The starting design was a nanobody of 114 residues, modelled against the bacterial addiction module toxin RelE, and it sat on the target using all three CDRs and part of its framework.

RelE sequence: MTLWVVNITKTAAKELEKLPKEIREISAQLRIDLKSEGPIPKGWIVKMLKGEQNMYSVRLKREYRLIYQVQQPNIIIIRIAHRKDVYRNVY

Starting nanobody: QVQLVETGGGLVQPGGSLRLSCTASGFTFSLPFMTWYRQAPGKQRELVAVISNSGDRTNYTDSVRGRFTISRDNTKNMVYLQMNSLKPEDTAVYYCNVVGSNSWGQGTQVTVSS

This is the structural model for those sequences.
């Protein structure tokens, strides 16, 4: 199996702390699956974002999104927020 | 050193099909996740499709989902993009790459025009 290195930025870590418990638990499962399966894990709604920066967005329930950037073997979670806020200042 | 060679582009009418091929030489022995990108004149290069190292996972940008299929043959170090139901907006230079790499081949031109 390919081993991926999953990290989180300080910004995303602070965002995570403010999220509802259910969303924090779902994000923890996503991080496990990213580590074992890479950037397109089975069972998740993954959207590839436009541009060259290799960014992906995952739906965490209806209202929350998690954004990560990929540079194999690294996956860096850069945002976890409500969908209305998550794309602000992503770049 | 590492060389990415894209082939299979051409001129095709709307509704037509093309199959792109990508070979990589000189890359490390670890099998990477691979992508196809495309770039239309005057536009940003955009991600089109991604495939896992074994080929068992794929994903697509919404504009090509259901029309394009990424695949690979690891015994030949080949990655493919089967493009069906082509539209004029699919006109671009197509590139393959390792996920997250900034090293690019020359690409292969796809032109969809009546």
């Amino acid at each position: 199996m390919t081993l991926w290195v999953v990290n989180i930025t300080k910004t995303a870590a602070k965002e995570l702390e403010k999220l509802p418990k259910e969303i924090r638990e779902i994000s923890a499962q996503l991080r496990i699956d990213l580590k074992s399966e890479g950037p397109i894990p089975k069972g998740w709604i993954v959207k590839m974002l436009k541009g060259e920066q290799n960014m992906y967005s995952v739906r965490l329930k209806r209202e929350y999104r998690l954004i990560y950037q990929v540079q194999q073997p690294n996956i860096i979670i850069i945002r976890i927020a409500h969908r209305k806020d998550v794309y602000r200042n992503v770049y | 050193q590492v060389q990415l060679v894209e082939t299979g582009g051409g001129l095709v009418q709307p509704g037509g099909s093309l199959r792109l091929s990508c070979t990589a030489s000189g890359f490390t022995f670890s099998l990477p996740f691979m992508t196809w990108y495309r770039q239309a004149p005057g536009k940003q290069r955009e991600l089109v499709a991604v495939i896992s190292n074994s080929g068992d996972r794929t994903n697509y940008t919404d504009s090509v989902r259901g029309r394009f299929t990424i695949s690979r043959d690891n015994t030949k170090n080949m990655v493919y993009l089967q493009m069906n139901s082509l539209k004029p907006e699919d006109t671009a230079v197509y590139y393959c790459n390792v996920v997250g790499s900034n090293s690019w081949g020359q690409g292969t031109q796809v032109t969809v025009s009546s």

Residues are numbered sequentially along each chain, not by an antibody scheme. Every structure here was computed, and every gain, loss or tie is likewise an estimate, not a measurement.

In CDR1, Phe33 lay against the target's Trp4, Pro39, Ile40 and Gln72. From CDR2, Val50, Asn53, Arg57 and Asn59 met a surface that included RelE's Thr2, Glu37, Ile40, Val46 and Met48. Val99 in CDR3 rested on the target's Val70, while framework residues Tyr37, Arg45 and Leu47 covered its Met48, Glu52 and Asn54. Each mutant was compared with the baseline, the best design up to that point.

The first mutant combined R57L, N59P and V99A and came out far behind in the prediction. Arg57 had formed a salt bridge with RelE's Glu37, Asn59 had hydrogen-bonded to the backbone of its Val46, and Val99 had covered Val70. Leucine has no charge, proline constrains the backbone and alanine is small, so any of the three could have contributed. The mutant could not be placed reliably on the target.

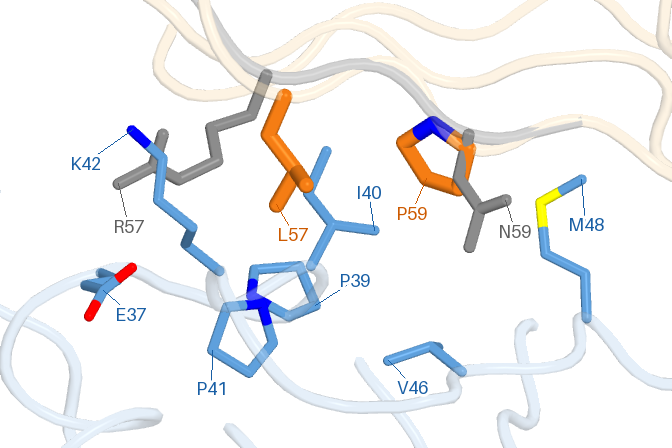
R57L and N59P overlaid on the earlier pose near RelE's Glu37, Ile40 and Val46, with old side chains gray, new ones orange and target residues blue. Here and below, any dashes link polar atoms that lie close in one sampled model; only those that persist from model to model count as bonds in the text.

With R57T and G100L, predicted affinity fell steeply. Threonine cannot reproduce arginine's salt bridge and is much shorter than the chain that had lain along the target's Ile40 and Lys42. Leucine added bulk where Gly100 had only grazed Asn54, Val70 and Gln71. No dependable pose emerged to separate these effects.

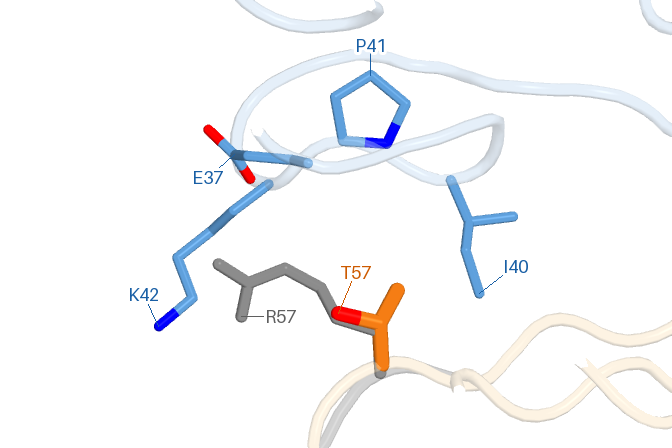
R57T overlaid on the earlier pose, beside RelE's Glu37, Ile40 and Lys42.

V99I alone was superior by the score. Isoleucine kept valine's contact with the target's Val70 and its main-chain hydrogen bond with Gln72, and now also packed against Pro39, Tyr56 and Gln72, although the binder's Phe33 stopped packing on Gln72. The extra carbon probably filled a largely nonpolar space while preserving the β-branched shape. This mutant became the baseline.

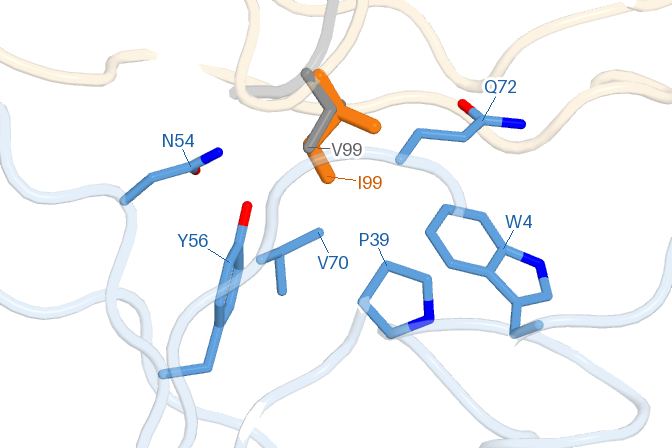
V99I among RelE's Pro39, Tyr56, Val70 and Gln72.

The set P32Y, F33L and T58S fell far behind in the prediction and gave no trustworthy pose. Pro32 and Thr58 had only brushed the target, whereas Phe33 had covered its Trp4, Pro39 and Ile40. Losing that ring was a plausible cause, though a bulky tyrosine next door could also have disturbed CDR1.

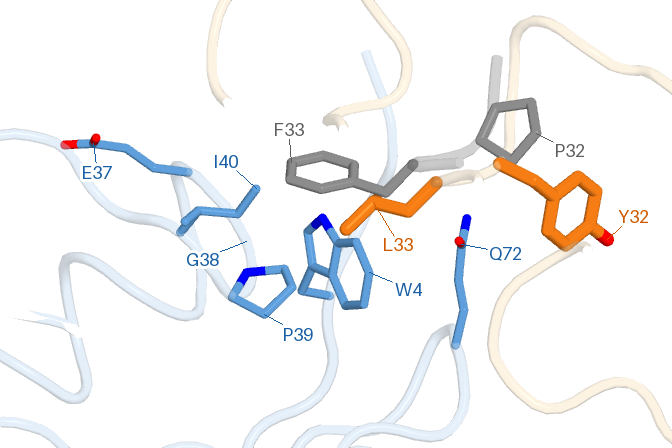
F33L and P32Y near RelE's Trp4, Pro39, Ile40 and Gln72.

Predicted affinity also dropped sharply with F33D, and the binder's position became uncertain. As a single replacement, this showed that position 33 mattered in itself. A short carboxylate presumably could not cover the hydrophobic patch as phenylalanine had, and would be costly to bury there.

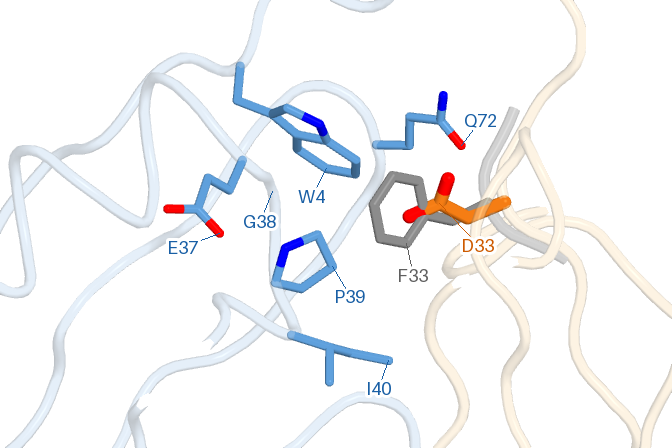
F33D facing RelE's Trp4, Pro39 and Ile40.

L31M left the score about level. Leu31 in CDR1 had made only glancing contact with the target's Gln72, and methionine made no lasting contact at all. Exchanging nonpolar side chains at this edge apparently mattered little, and leucine stayed.

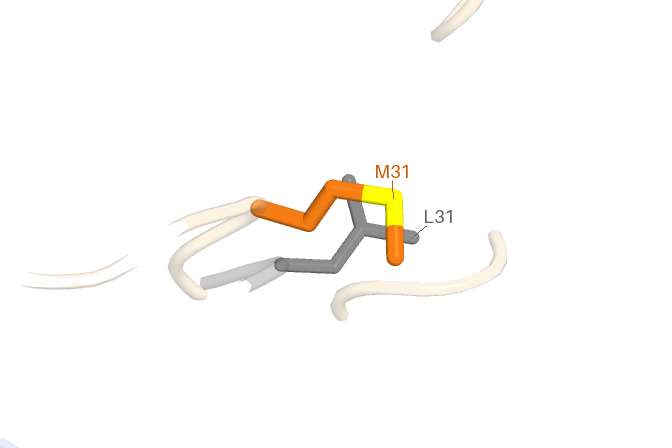
L31M, with no target residue close enough to be drawn.

The CDR2 pair N53F and T58L was inferior by the score. Asn53 by then scarcely reached RelE's Thr2, and phenylalanine found no steady partner, while Leu58 stayed as marginal to Ile40 as threonine had been. Elsewhere, hydrogen bonds were lost from the binder's Phe33 to Gln72 and from Arg57 to the backbone of Ile40. The added hydrophobic bulk seemed to unsettle its neighbours without gaining any packing.

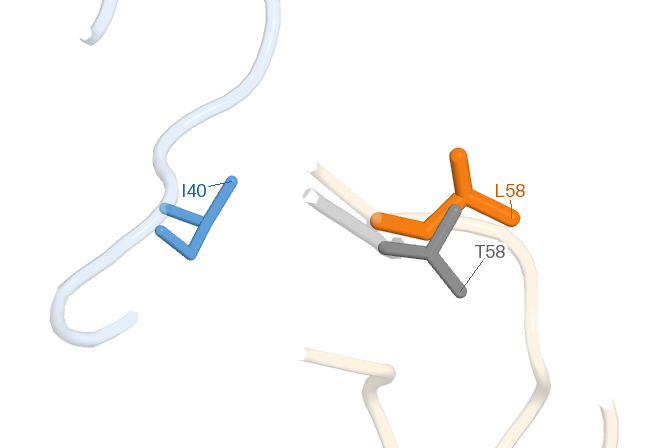
T58L beside RelE's Ile40.

L31N, P32A and V98H together came out ahead in the prediction. All three positions had lain only loosely against the target's Gln72. Asn31 now made a backbone hydrogen bond to it, and His98 in CDR3 both packed against it and hydrogen-bonded to it. Ala32 remained peripheral, and the binder's Ile99 lost its contact with Tyr56. Polar partners probably suited the glutamine, but no single replacement could be credited. All three entered the baseline.

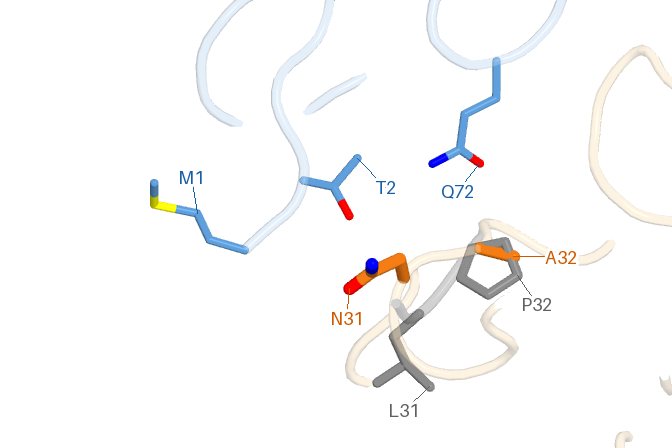
L31N and P32A near RelE's Met1, Thr2 and Gln72.

For A32G with F33Y, predicted affinity fell a long way. Tyrosine preserved the packing on RelE's Trp4, Pro39 and Ile40 and even added a hydrogen bond to the backbone of Glu37, while Gly32 remained marginal. However, the main-chain bond between the binder's Ile99 and the target's Gln72 disappeared. The hydroxyl may have shifted the fit, or glycine may have loosened the loop.

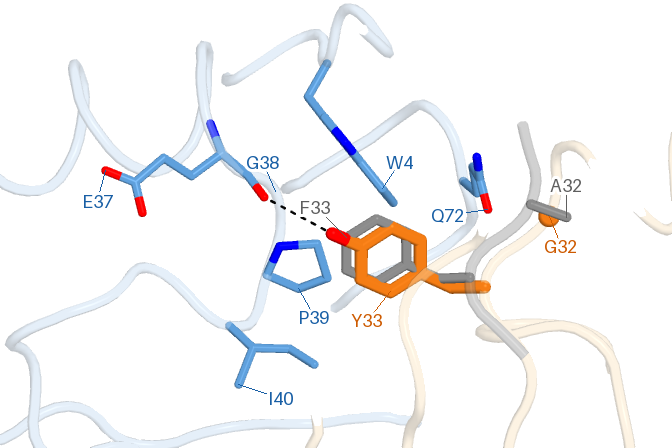
F33Y and A32G beside RelE's Trp4, Glu37, Pro39, Ile40 and Gln72.

The mutant carrying N53Q and G100T was greatly inferior by the score, and its pose was unresolved. Neither original residue had done more than skim the target, so lost contacts did not explain the result. A branched threonine might have fitted poorly into a CDR3 conformation that glycine allowed.

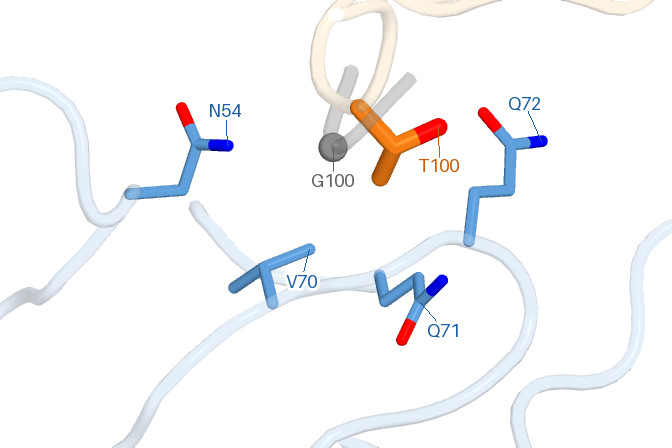
G100T near RelE's Asn54, Val70, Gln71 and Gln72.

Combining F33E, T58S and I99V put the design far behind in the prediction, without a credible pose. Glutamate brought a charge to the patch that Phe33 had covered, echoing the aspartate mutant, and valine undid the earlier gain at position 99. Serine changed a residue with little contact, and its share was unknown.

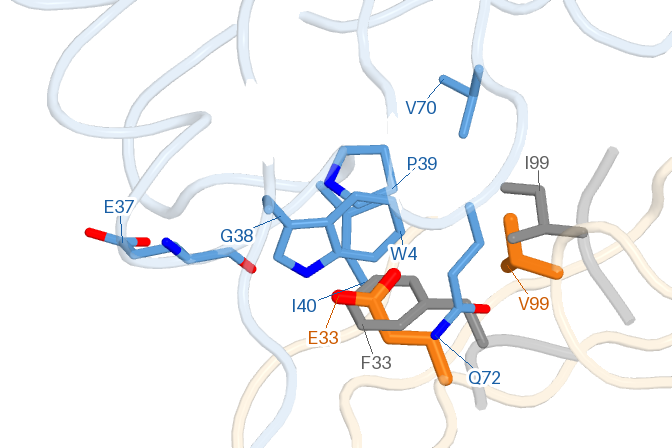
F33E and I99V with RelE's Trp4, Pro39, Ile40, Val70 and Gln72.

F33K with G100H brought a large fall in predicted affinity. Lysine put a flexible, positive side chain where the ring had met the target's Trp4 and Pro39, suggesting that neither sign of charge suited the patch. Histidine simultaneously enlarged position 100, however, and no reliable complex was available to apportion the loss.

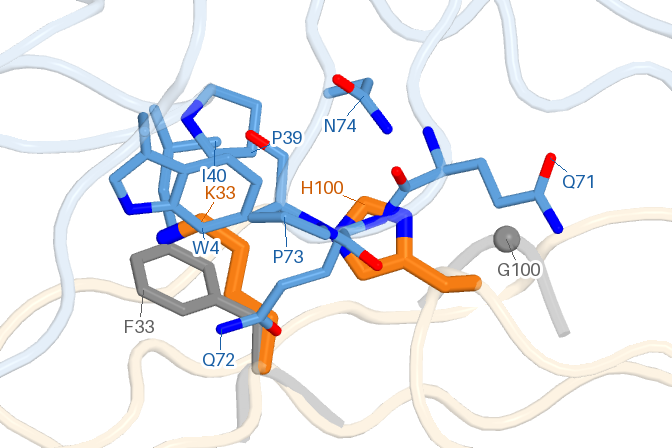
F33K and G100H overlaid on the earlier pose, near RelE's Trp4, Pro39, Ile40, Gln71 and Gln72.

Predicted affinity rose with V50L and N59L in CDR2. Val50 had rested on the target's Ile40, and leucine reached Tyr56 as well. Asn59 had touched Met48 and hydrogen-bonded to the backbone of Val46, whereas Leu59 gave up that bond and packed against Ile40, Val46, Met48 and Tyr56. The binder's Ile99 also regained Tyr56. Broader coverage of this hydrophobic surface evidently outweighed the lost bond, and the pair was carried forward together.

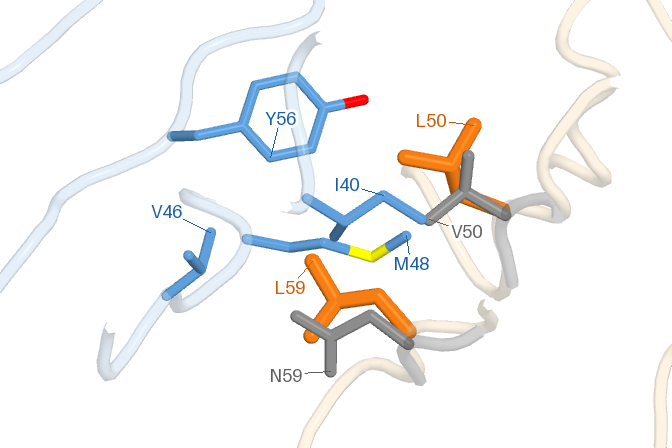
N59L and V50L against RelE's Ile40, Val46, Met48 and Tyr56.

G100R on its own came out behind in the prediction. Unlike glycine, arginine packed against the target's Gln71 and Gln72 and hydrogen-bonded to the backbone of Gln72, and the binder's Ile99 gained a backbone bond to Asn54. Yet His98 lost its hold on Gln72, and Ile99 left Tyr56. The new contacts appeared to displace more useful ones, consistent with the poor showing of every mutant that enlarged Gly100.

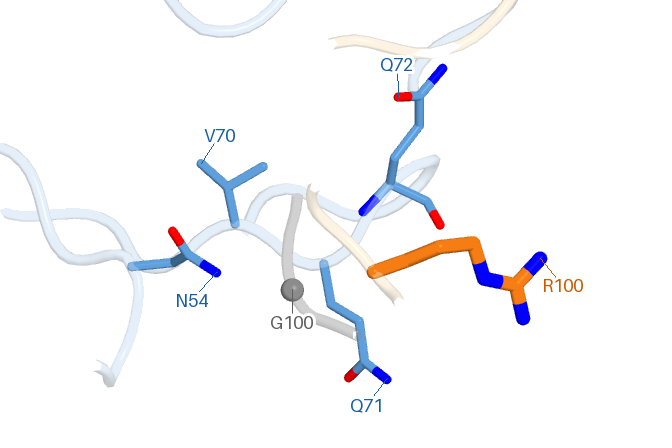
G100R beside RelE's Asn54, Val70, Gln71 and Gln72.

S52T made no appreciable difference to predicted affinity. Threonine, with its extra methyl group, packed on the target's Ile40, which serine had hardly reached, but the binder's Phe33 lost contact with the same residue. One contact seemed simply to substitute for another, and the baseline was kept.

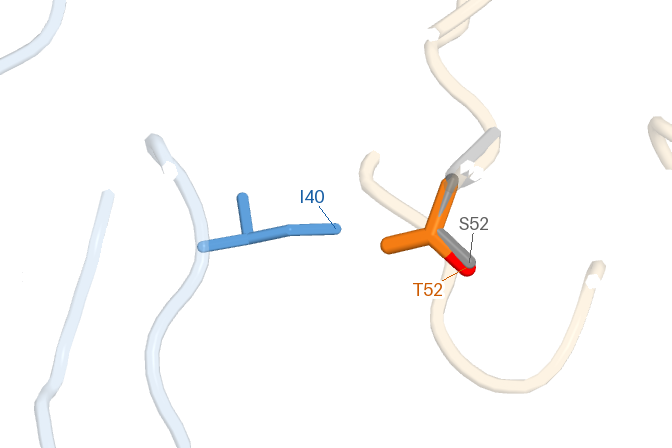
S52T next to RelE's Ile40.

A32K with F33M proved far inferior by the score. Methionine still lay against RelE's Trp4, Pro39 and Ile40, and Lys32 was as peripheral as alanine. In CDR3, however, His98 lost both its packing and its hydrogen bond with the target's Gln72, and Ile99 lost its main-chain bond. Either CDR1 replacement could have altered how the neighbouring loop was seated.

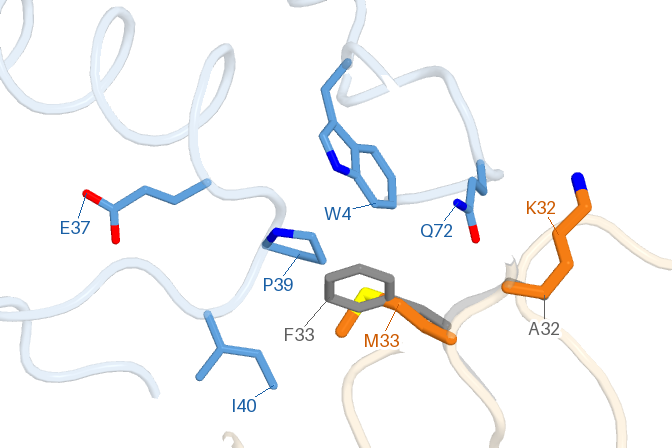
F33M and A32K near RelE's Trp4, Pro39, Ile40 and Gln72.

The best design overall therefore carried L31N, P32A, V50L, N59L, V98H and V99I. It came out far ahead of the start in the prediction, with a confidently modelled interface.

Final nanobody: QVQLVETGGGLVQPGGSLRLSCTASGFTFSNAFMTWYRQAPGKQRELVALISNSGDRTLYTDSVRGRFTISRDNTKNMVYLQMNSLKPEDTAVYYCNHIGSNSWGQGTQVTVSS

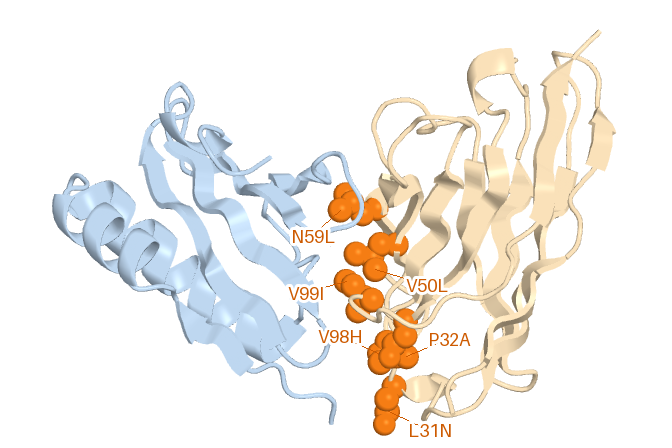
The final complex, with RelE pale blue, the nanobody pale orange and side chains that differ from the start shown as orange spheres.

For this target, the predictions favored hydrophobic coverage bordered by polar contacts. The binder's Phe33 covered RelE's Trp4, Pro39 and Ile40, leucines at 50 and 59 covered the surface around Ile40 and Tyr56, and Ile99 packed on Tyr56 and Val70. The target's Gln72 was best met by His98 and by backbone hydrogen bonds from Asn31, Phe33 and Ile99. Arg57 supplied a positive partner for Glu37, and framework residues Tyr37, Arg45 and Leu47 held the stretch from Met48 to Tyr56.

The predictions argued against charge at position 33 and bulk at position 100. More tentatively, because these replacements came only in combinations, they disfavored other substitutes for Phe33, removal of Arg57 and large hydrophobic residues at 53 and 58. Added contacts were not favored when they came at the expense of the existing hydrogen bonds around Gln72.